Researcher: The target is a Rieske (2Fe-2S) domain protein from Metallosphaera: MSREVEFFEVKGYPLMIFRDEGKERIWLAGCPHKRRPLSNSQVSGKVIRCPFHGAEFDLSSGRLVKPPDSKTPCPNDCSLVEVKLVNGEPLFSREPFVPSLPRKE

The starting nanobody is: EVQLVESGGGLVQAGGSLRLSCAASGFTVSDYTMYWYRQAPGKQRVVVASILTVNIITYSNSVKGRFTISRDNAKNTVYLQMNSLKPEDTAVYYCARDTGDFGSDDHHWGQGTQVTVSS

Folding the sequences together gives this model.
């Protein structure tokens, strides 16, 4: 049984594709909590864990399954942003962002 | 109207090869993620290969290295080259196009083509 997460980029947006034997989903590879990259995240089963504050998301549904360990709460729509590709353009389930690393300050 | 018509299935001996074709109409295959799924008897339909609009290709582990998905934009056709076939590859193979709807696994489906691999 294999589940694979593959990261790629389209039009400046980092994306990730998740396949669970019978289904395939594309997500923005960014944690909605503080807009951090997910490209180096641990994946266990269907769950991806953001390395910055430990929020965990289900890769089949995009839903938050473990809240971040942070004083800053999640925004009101704290789930992965789903992506569809049409004519080489990414379409997003809601307003996208380009993830960034924390500034050193 | 979106239509997908699969062809190229048949009976083949283990170790053999087949090439499936999916002729598409009502849309341009290079504009959408295209899939090959298969459904073995008594099993759910599962994805075996995908080709994204940005030419990223994925395979299930069970077919990786043996199957090759491709498309010919001039013919508006998607192919699945299946090599080193095993009896476990016996299934109805479906071509599918992503609908573009978020949160849904509902695709546009072809009618399917039967592949039977004898030992």
């Amino acid at each position: 049984m294999s589940r694979e997460v593959e990261f790629f980029e389209v039009k400046g947006y980092p994306l990730m594709i998740f396949r669970d034997e019978g289904k395939e989903r594309i997500w923005l590879a960014g944690c909605p909590h503080k807009r951090r990259p997910l490209s180096n995240s641990q994946v266990s089963g269907k769950v991806i864990r953001c390395p910055f504050h430990g929020a965990e998301f289900d890769l089949s549904s995009g839903r938050l399954v473990k809240p971040p360990d942070s004083k800053t709460p999640c925004p009101n729509d704290c789930s992965l942003v789903e992506v569809k590709l049409v004519n080489g353009e990414p379409l997003f389930s809601r307003e996208p962002f380009v993830p960034s690393l924390p500034r050193k300050e | 109207e979106v239509q997908l018509v699969e062809s190229g299935g048949g009976l083949v001996q283990a170790g053999g090869s087949l090439r499936l074709s999916c002729a598409a109409s009502g849309f341009t295959v290079s504009d959408y993620t295209m899939y090959w799924y298969r459904q073995a008897p008594g099993k759910q339909r599962v994805v075996v290969a995908s080709i994204l609009t940005v030419n990223i290709i994925t395979y299930s582990n069970s077919v990786k290295g043996r199957f090759t998905i491709s498309r010919d934009n001039a013919k508006n056709t998607v192919y699945l080259q299946m090599n080193s076939l095993k009896p476990e590859d016996t299934a109805v193979y479906y071509c599918a196009r992503d609908t573009g709807d978020f949160g849904s696994d509902d695709h546009h489906w072809g009618q399917g083509t039967q592949v039977t691999v004898s030992s």

Modeller: All structures and effects on binding here are computed, so they are plausible estimates rather than measurements.

Researcher: What do V54L in the binder's CDR2 and H107Y in its CDR3 do in the first trial?

Modeller: They are expected to hurt, so the starting design remains the running best. Binder Val54 rests against target Val10, while binder His107 has no stable partner. The variant cannot be placed reliably. Leucine may be too large there, but neither substitution is tested alone.

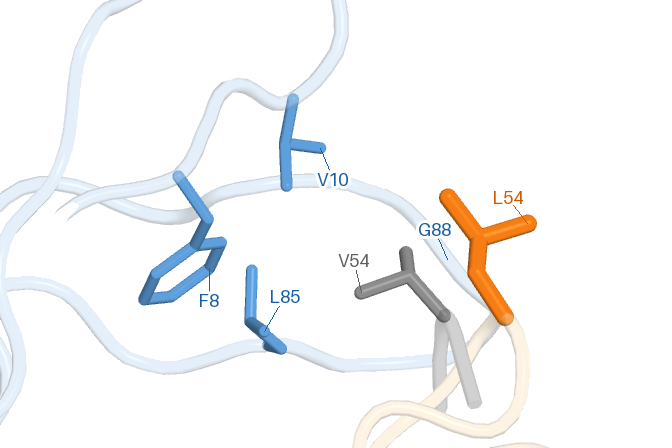
V54L is overlaid on the earlier pose, with the old side chain gray, the new one orange, and target Phe8, Val10, Leu85 and Gly88 blue. These views use one predicted model apiece and draw its polar contacts as dashes; only those that persist from model to model count as bonds in the text.

Researcher: What about I56K in CDR2 with D98E in CDR3?

Modeller: The calculation favors the pair, and both enter the running best. Lysine keeps isoleucine's contact with target Phe8 and adds a salt bridge to target Glu6: its hydrocarbon stem suits the ring, and its charged tip suits the acid. Binder Glu98 pairs with target Lys84 just as aspartate does. The added bridge is a plausible cause, though the longer acid may contribute.

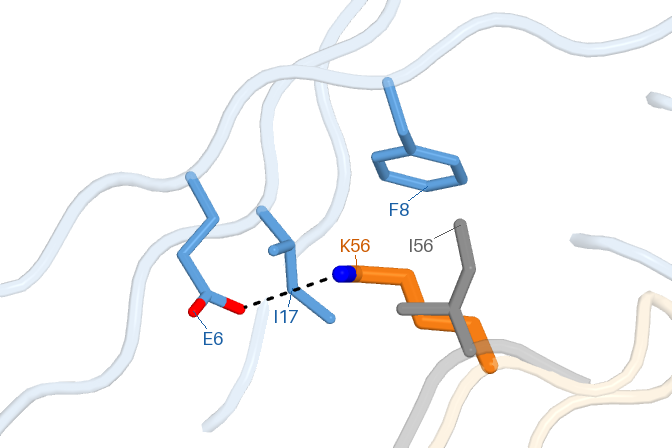
I56K is shown with target Glu6, Phe8 and Ile17.

Researcher: How do T33D in CDR1 and L52R in CDR2 fare?

Modeller: They come out about even and are not kept. Binder Leu52 lies against target Phe8 and Leu85. Arginine gives up the ring, but contacts target Ile17, Ile26 and Leu85 and forms a salt bridge with Glu24. Binder residue 33 only grazes the target either way. The new charge pair may just offset the cost of putting charges beside hydrophobic residues.

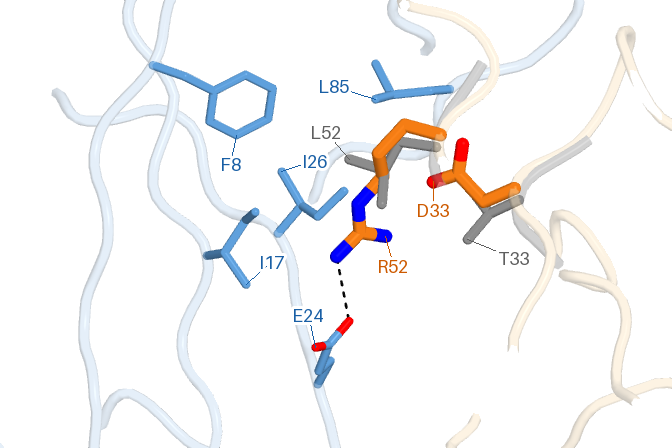
L52R and T33D appear with target Phe8, Ile17, Glu24, Ile26 and Leu85.

Researcher: And F102R alone, in CDR3?

Modeller: It is strongly disfavored and is dropped. Binder Phe102 nestles among target Glu82, Val83, Lys84, Leu91, Phe92 and Ser93. With arginine, no dependable complex emerges. This largely nonpolar site seems to suit an aromatic ring far better than a charged group, despite the nearby glutamate.

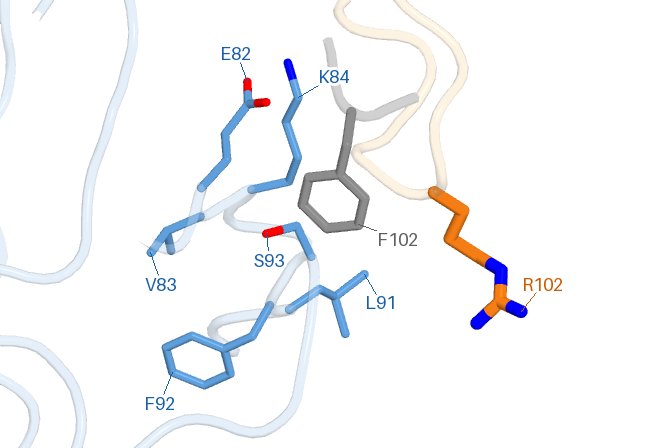
F102R is overlaid on the earlier pose among target Glu82, Val83, Lys84, Leu91, Phe92 and Ser93.

Researcher: What happens with K56Y and, in CDR3, S104G?

Modeller: This pair is expected to hurt, so the running best stands. Tyrosine still covers target Phe8, but offers target Glu6 a hydrogen bond in place of a salt bridge. Glycine loses serine's faint contact with target Arg25 and Lys84. Either the lost charge or a looser loop could be responsible.

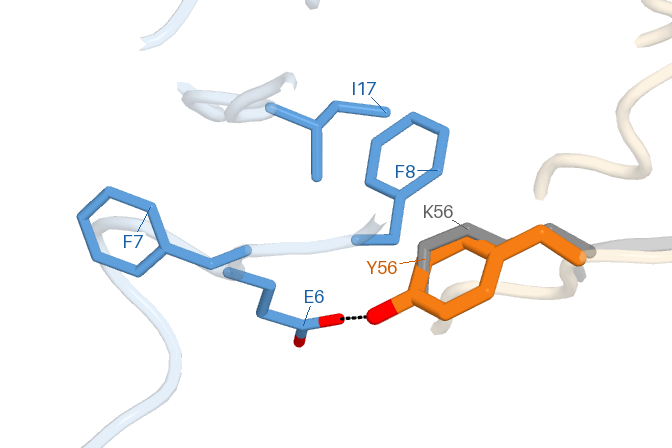
K56Y is shown beside target Glu6, Phe7, Phe8 and Ile17.

Researcher: How about Y59L in CDR2 with D101E in CDR3?

Modeller: Little change is expected, and neither is carried forward. Binder Tyr59 only brushes target Arg19, whereas leucine hydrogen-bonds to it through the backbone. Either acid at binder position 101 hardly reaches target Lys84. Gains and losses elsewhere may cancel.

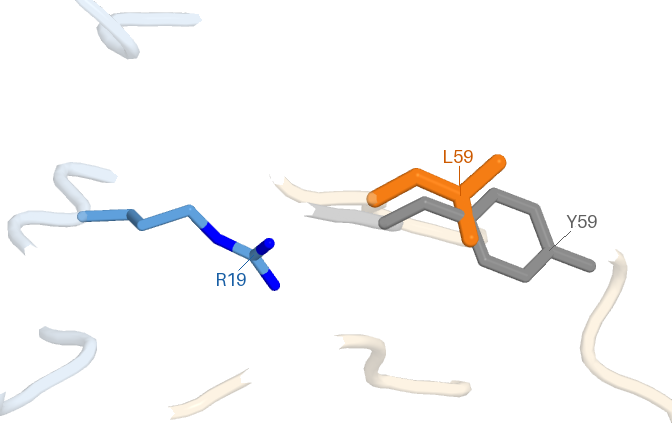
Y59L appears next to target Arg19.

Researcher: What does T53S do in CDR2?

Modeller: It is expected to help and joins the running best. Threonine leans on target Asn87 and hydrogen-bonds to the backbone of target Gly88. Serine keeps that bond and also reaches the backbone of target Leu85. Removing the methyl group probably lets the hydroxyl settle closer to the target's main chain.

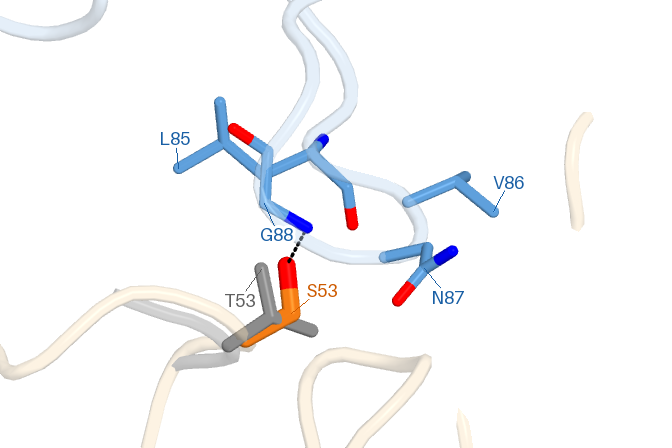
T53S is shown with target Leu85, Val86, Asn87 and Gly88.

Researcher: And S50F with K56S, both in CDR2?

Modeller: The calculation heavily disfavors them, and they are discarded. In the running best, binder Ser50 hydrogen-bonds to target Glu24, and binder Lys56 engages target Glu6 and Phe8. The variant has no trustworthy placement. Phenylalanine adds bulk without a hydroxyl, and serine lacks lysine's reach and charge, so both could contribute.

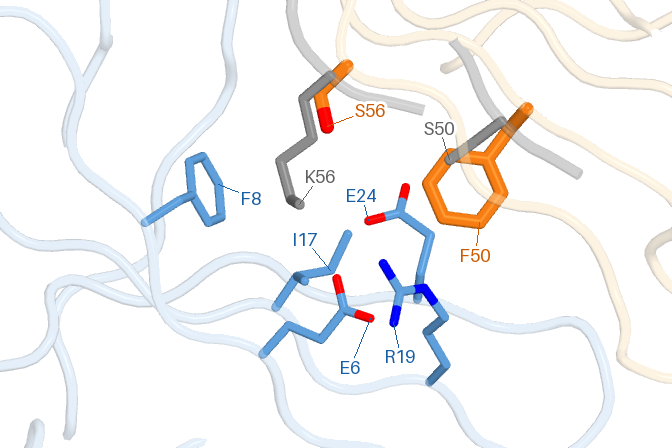
S50F and K56S appear with target Glu6, Phe8, Ile17, Arg19 and Glu24.

Researcher: What comes of I57K in CDR2 and G100L in CDR3?

Modeller: Together they are favored, and the running best takes both. Their own contacts hardly explain it: binder residue 57 has no lasting partner before or after, and leucine just skims target Lys84 and Val86, where glycine skims only the lysine. Elsewhere, the backbone of binder Thr99 gains a hydrogen bond to target Lys84, and binder framework residue Val47 meets target Lys23, so the effect may be indirect.

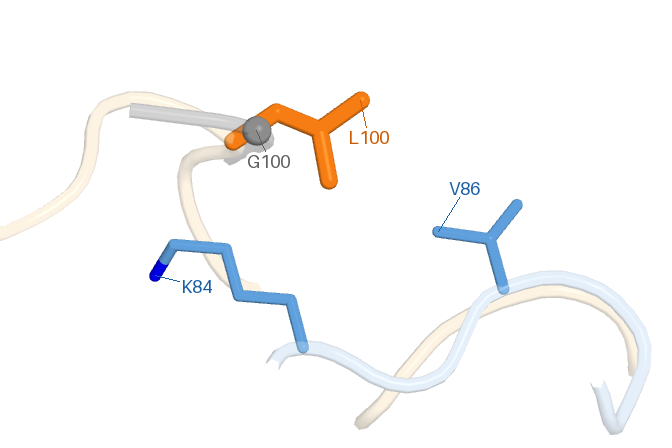
G100L is shown near target Lys84 and Val86.

Researcher: What about S50G with D105Y in CDR3?

Modeller: They are expected to hurt and are left behind. Glycine removes the hydrogen bond to target Glu24. Binder Asp105 forms salt bridges with target Lys23 and Arg25; tyrosine instead lies against them and hydrogen-bonds to the backbone of target Ser60. Those new contacts apparently do not repay the combined polar losses.

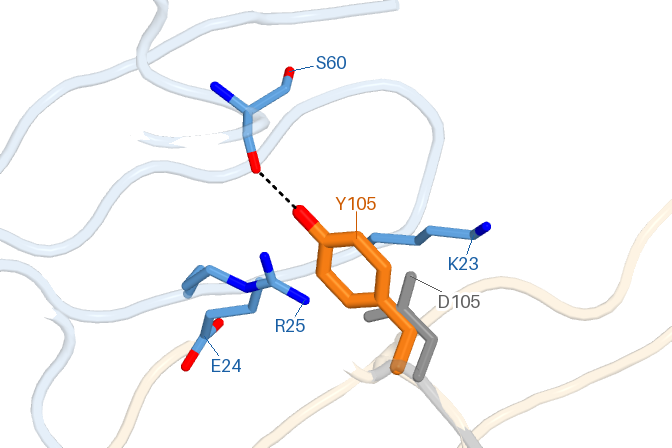
D105Y appears with target Lys23, Glu24, Arg25 and Ser60.

Researcher: How does S53T fare alongside G103P in CDR3?

Modeller: The combination is disfavored, leaving the running best unchanged. Threonine loses the bond to the backbone of target Leu85. Binder Gly103 makes backbone hydrogen bonds to target Arg25 and Glu82, which vanish with proline, a rigid residue lacking an amide hydrogen. Salt bridges to target Lys84 and Arg25 also disappear. Threonine already compares poorly with serine, and proline may add to the cost by reshaping CDR3.

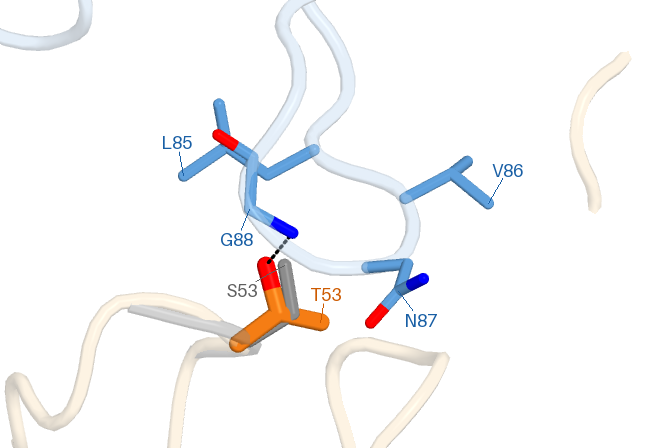
S53T is shown beside target Leu85, Val86, Asn87 and Gly88.

Researcher: And T33V with L52K?

Modeller: These are expected to hurt badly, and neither stays. Binder Leu52 sits among target Phe8, Ile26 and Leu85. Lysine leaves that patch for target Glu24, the slight contact of binder residue 33 moves the same way, and the whole nanobody shifts. Arginine keeps part of the patch and is tolerated alongside T33D, so lost hydrophobic packing seems a likelier cause than positive charge alone.

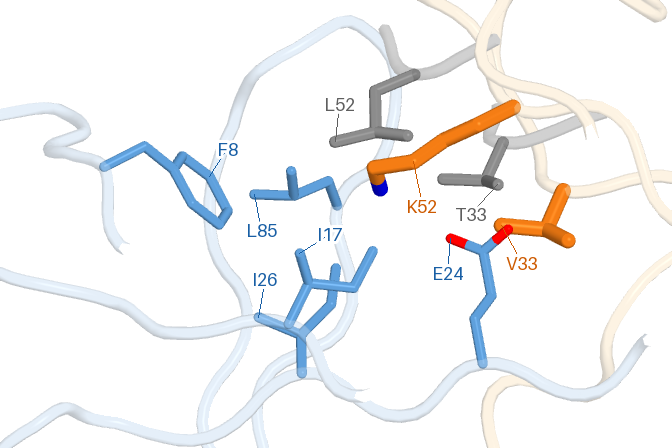
L52K and T33V appear with target Phe8, Ile17, Glu24, Ile26 and Leu85.

Researcher: What does S104T do by itself?

Modeller: It is essentially neutral in the calculation, so serine stays. Both side chains only brush target Arg25, which suggests the extra methyl has little to engage. A new backbone hydrogen bond from binder Asp101 to target Lys84 brings no clear benefit.

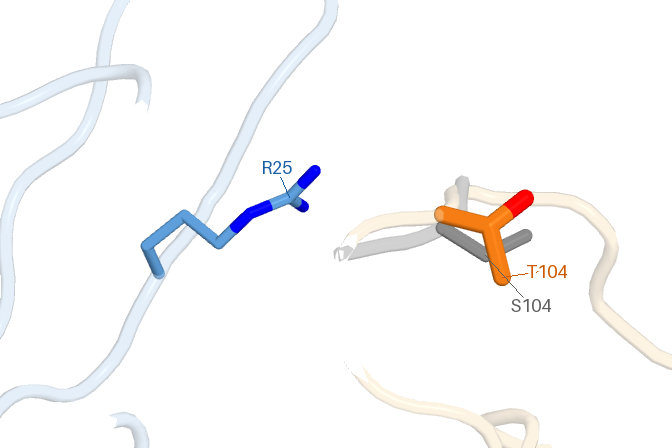
S104T is shown near target Arg25.

Researcher: And L100V?

Modeller: No real difference is expected, and leucine is retained. Valine makes the same glancing contacts with target Lys84 and Val86, so leucine's extra length seems unimportant.

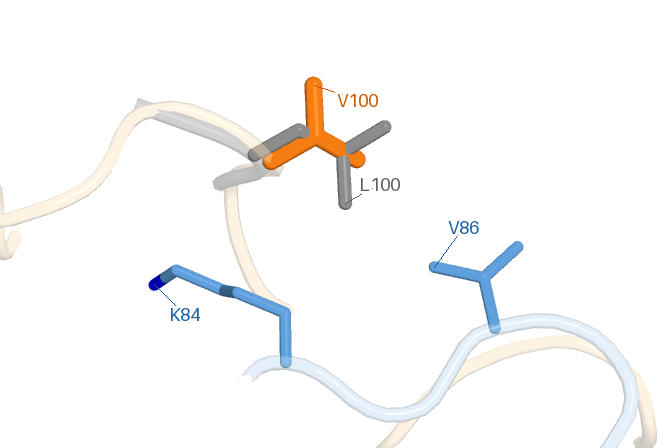
L100V appears beside target Lys84 and Val86.

Researcher: What happens with K56I and E98D?

Modeller: The calculation disfavors this return to the starting residues, so it is not adopted. Isoleucine keeps target Phe8 but loses Glu6. Aspartate still pairs with target Lys84, although the hydrogen bonds from binder Thr99 to that lysine and from binder Ser53 to target Leu85 disappear. This supports Lys56 and Glu98 together in the binder without separating their effects.

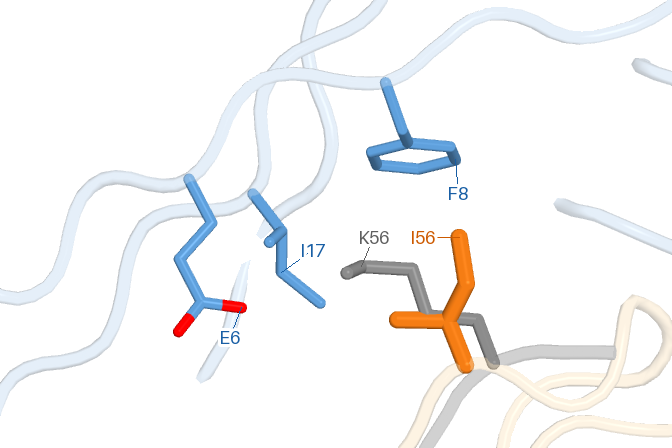
K56I is shown with target Glu6, Phe8 and Ile17.

Researcher: How about S53I with D105Y?

Modeller: They are disfavored by a wide margin and set aside. Isoleucine touches target Leu85, Val86 and Gly88, but has no hydroxyl to bond with their backbone. Tyrosine again forfeits the salt bridges to target Lys23 and Arg25. Both sites trade well-matched polar contacts mostly for packing, which probably explains the loss.

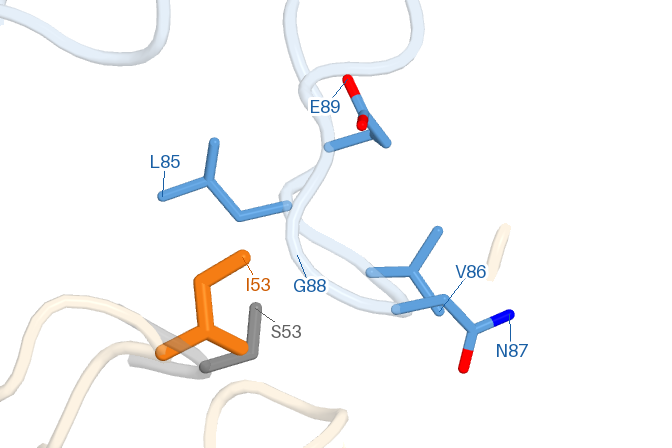
S53I appears among target Leu85, Val86, Asn87, Gly88 and Glu89.

Researcher: What do L100E and S104Q give?

Modeller: They are expected to hurt, so the running best holds. Glutamate loses leucine's light touch on target Val86 and only grazes target Lys84, forming no salt bridge. Glutamine loses serine's marginal contact with target Arg25. Such small changes do not clearly explain the result.

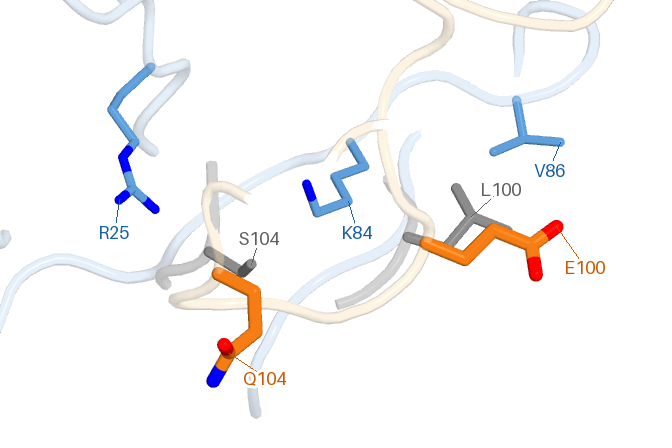
L100E and S104Q are shown with target Arg25, Lys84 and Val86.

Researcher: And D31L in CDR1?

Modeller: The prediction barely moves, and aspartate stays. Either residue rests on target Asn87 and shares a main-chain hydrogen bond with it. That bond needs no particular side chain, which may explain the tolerance.

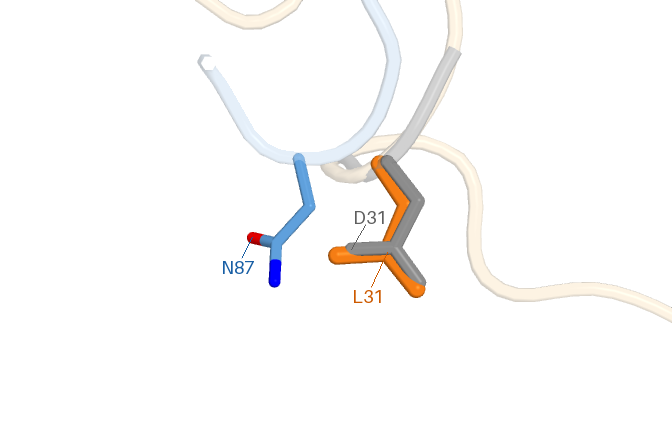
D31L appears next to target Asn87.

Researcher: Which design is best overall?

Modeller: The one carrying T53S, I56K, I57K, D98E and G100L. It is strongly favored over the start, and its interface is predicted with confidence. Its sequence is: EVQLVESGGGLVQAGGSLRLSCAASGFTVSDYTMYWYRQAPGKQRVVVASILSVNKKTYSNSVKGRFTISRDNAKNTVYLQMNSLKPEDTAVYYCARETLDFGSDDHHWGQGTQVTVSS

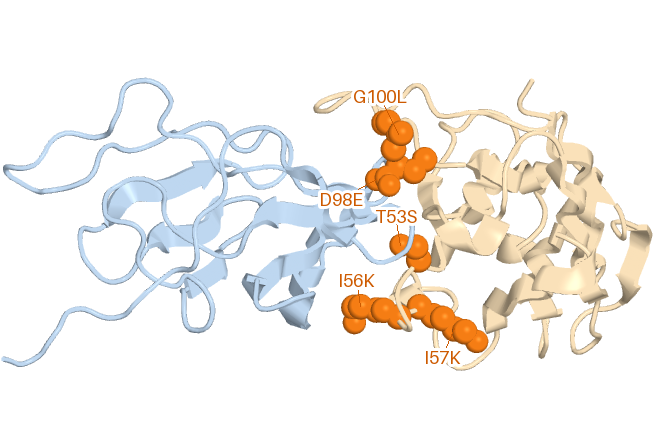
The final complex has the target in pale blue and the binder in pale orange, with side chains that differ from the start as orange spheres.

Researcher: What does this target want from a binder?

Modeller: The predictions favor hydrophobic anchors surrounded by matched polar groups. The anchors are the aromatic binder Phe102, against target Val83, Leu91 and Phe92, and the aliphatic binder Leu52, against target Phe8, Ile26 and Leu85. Binder position 53 does best with serine, whose small hydroxyl side chain reaches the target backbone at Leu85 and Gly88. The evidence is cleanest at binder positions 53 and 102, where single substitutions isolate the effect.

Paired substitutions suggest keeping opposite charges together: binder Lys56 with target Glu6, binder Glu98 with target Lys84, and binder Asp105 with target Lys23 and Arg25. They also support binder Ser50 as a partner for target Glu24, and binder Gly103 for its backbone bonds. Binder Lys57 and Leu100 are favored jointly, with valine about as good at 100, while leucine at 31 and threonine at 104 make little difference.

The calculation disfavors swapping the aromatic anchor for arginine. It also disfavors the variants that pull binder residue 52 off its hydrophobic patch, put bulky side chains at 50 or 53, place proline at 103, or give up salt bridges for extra packing.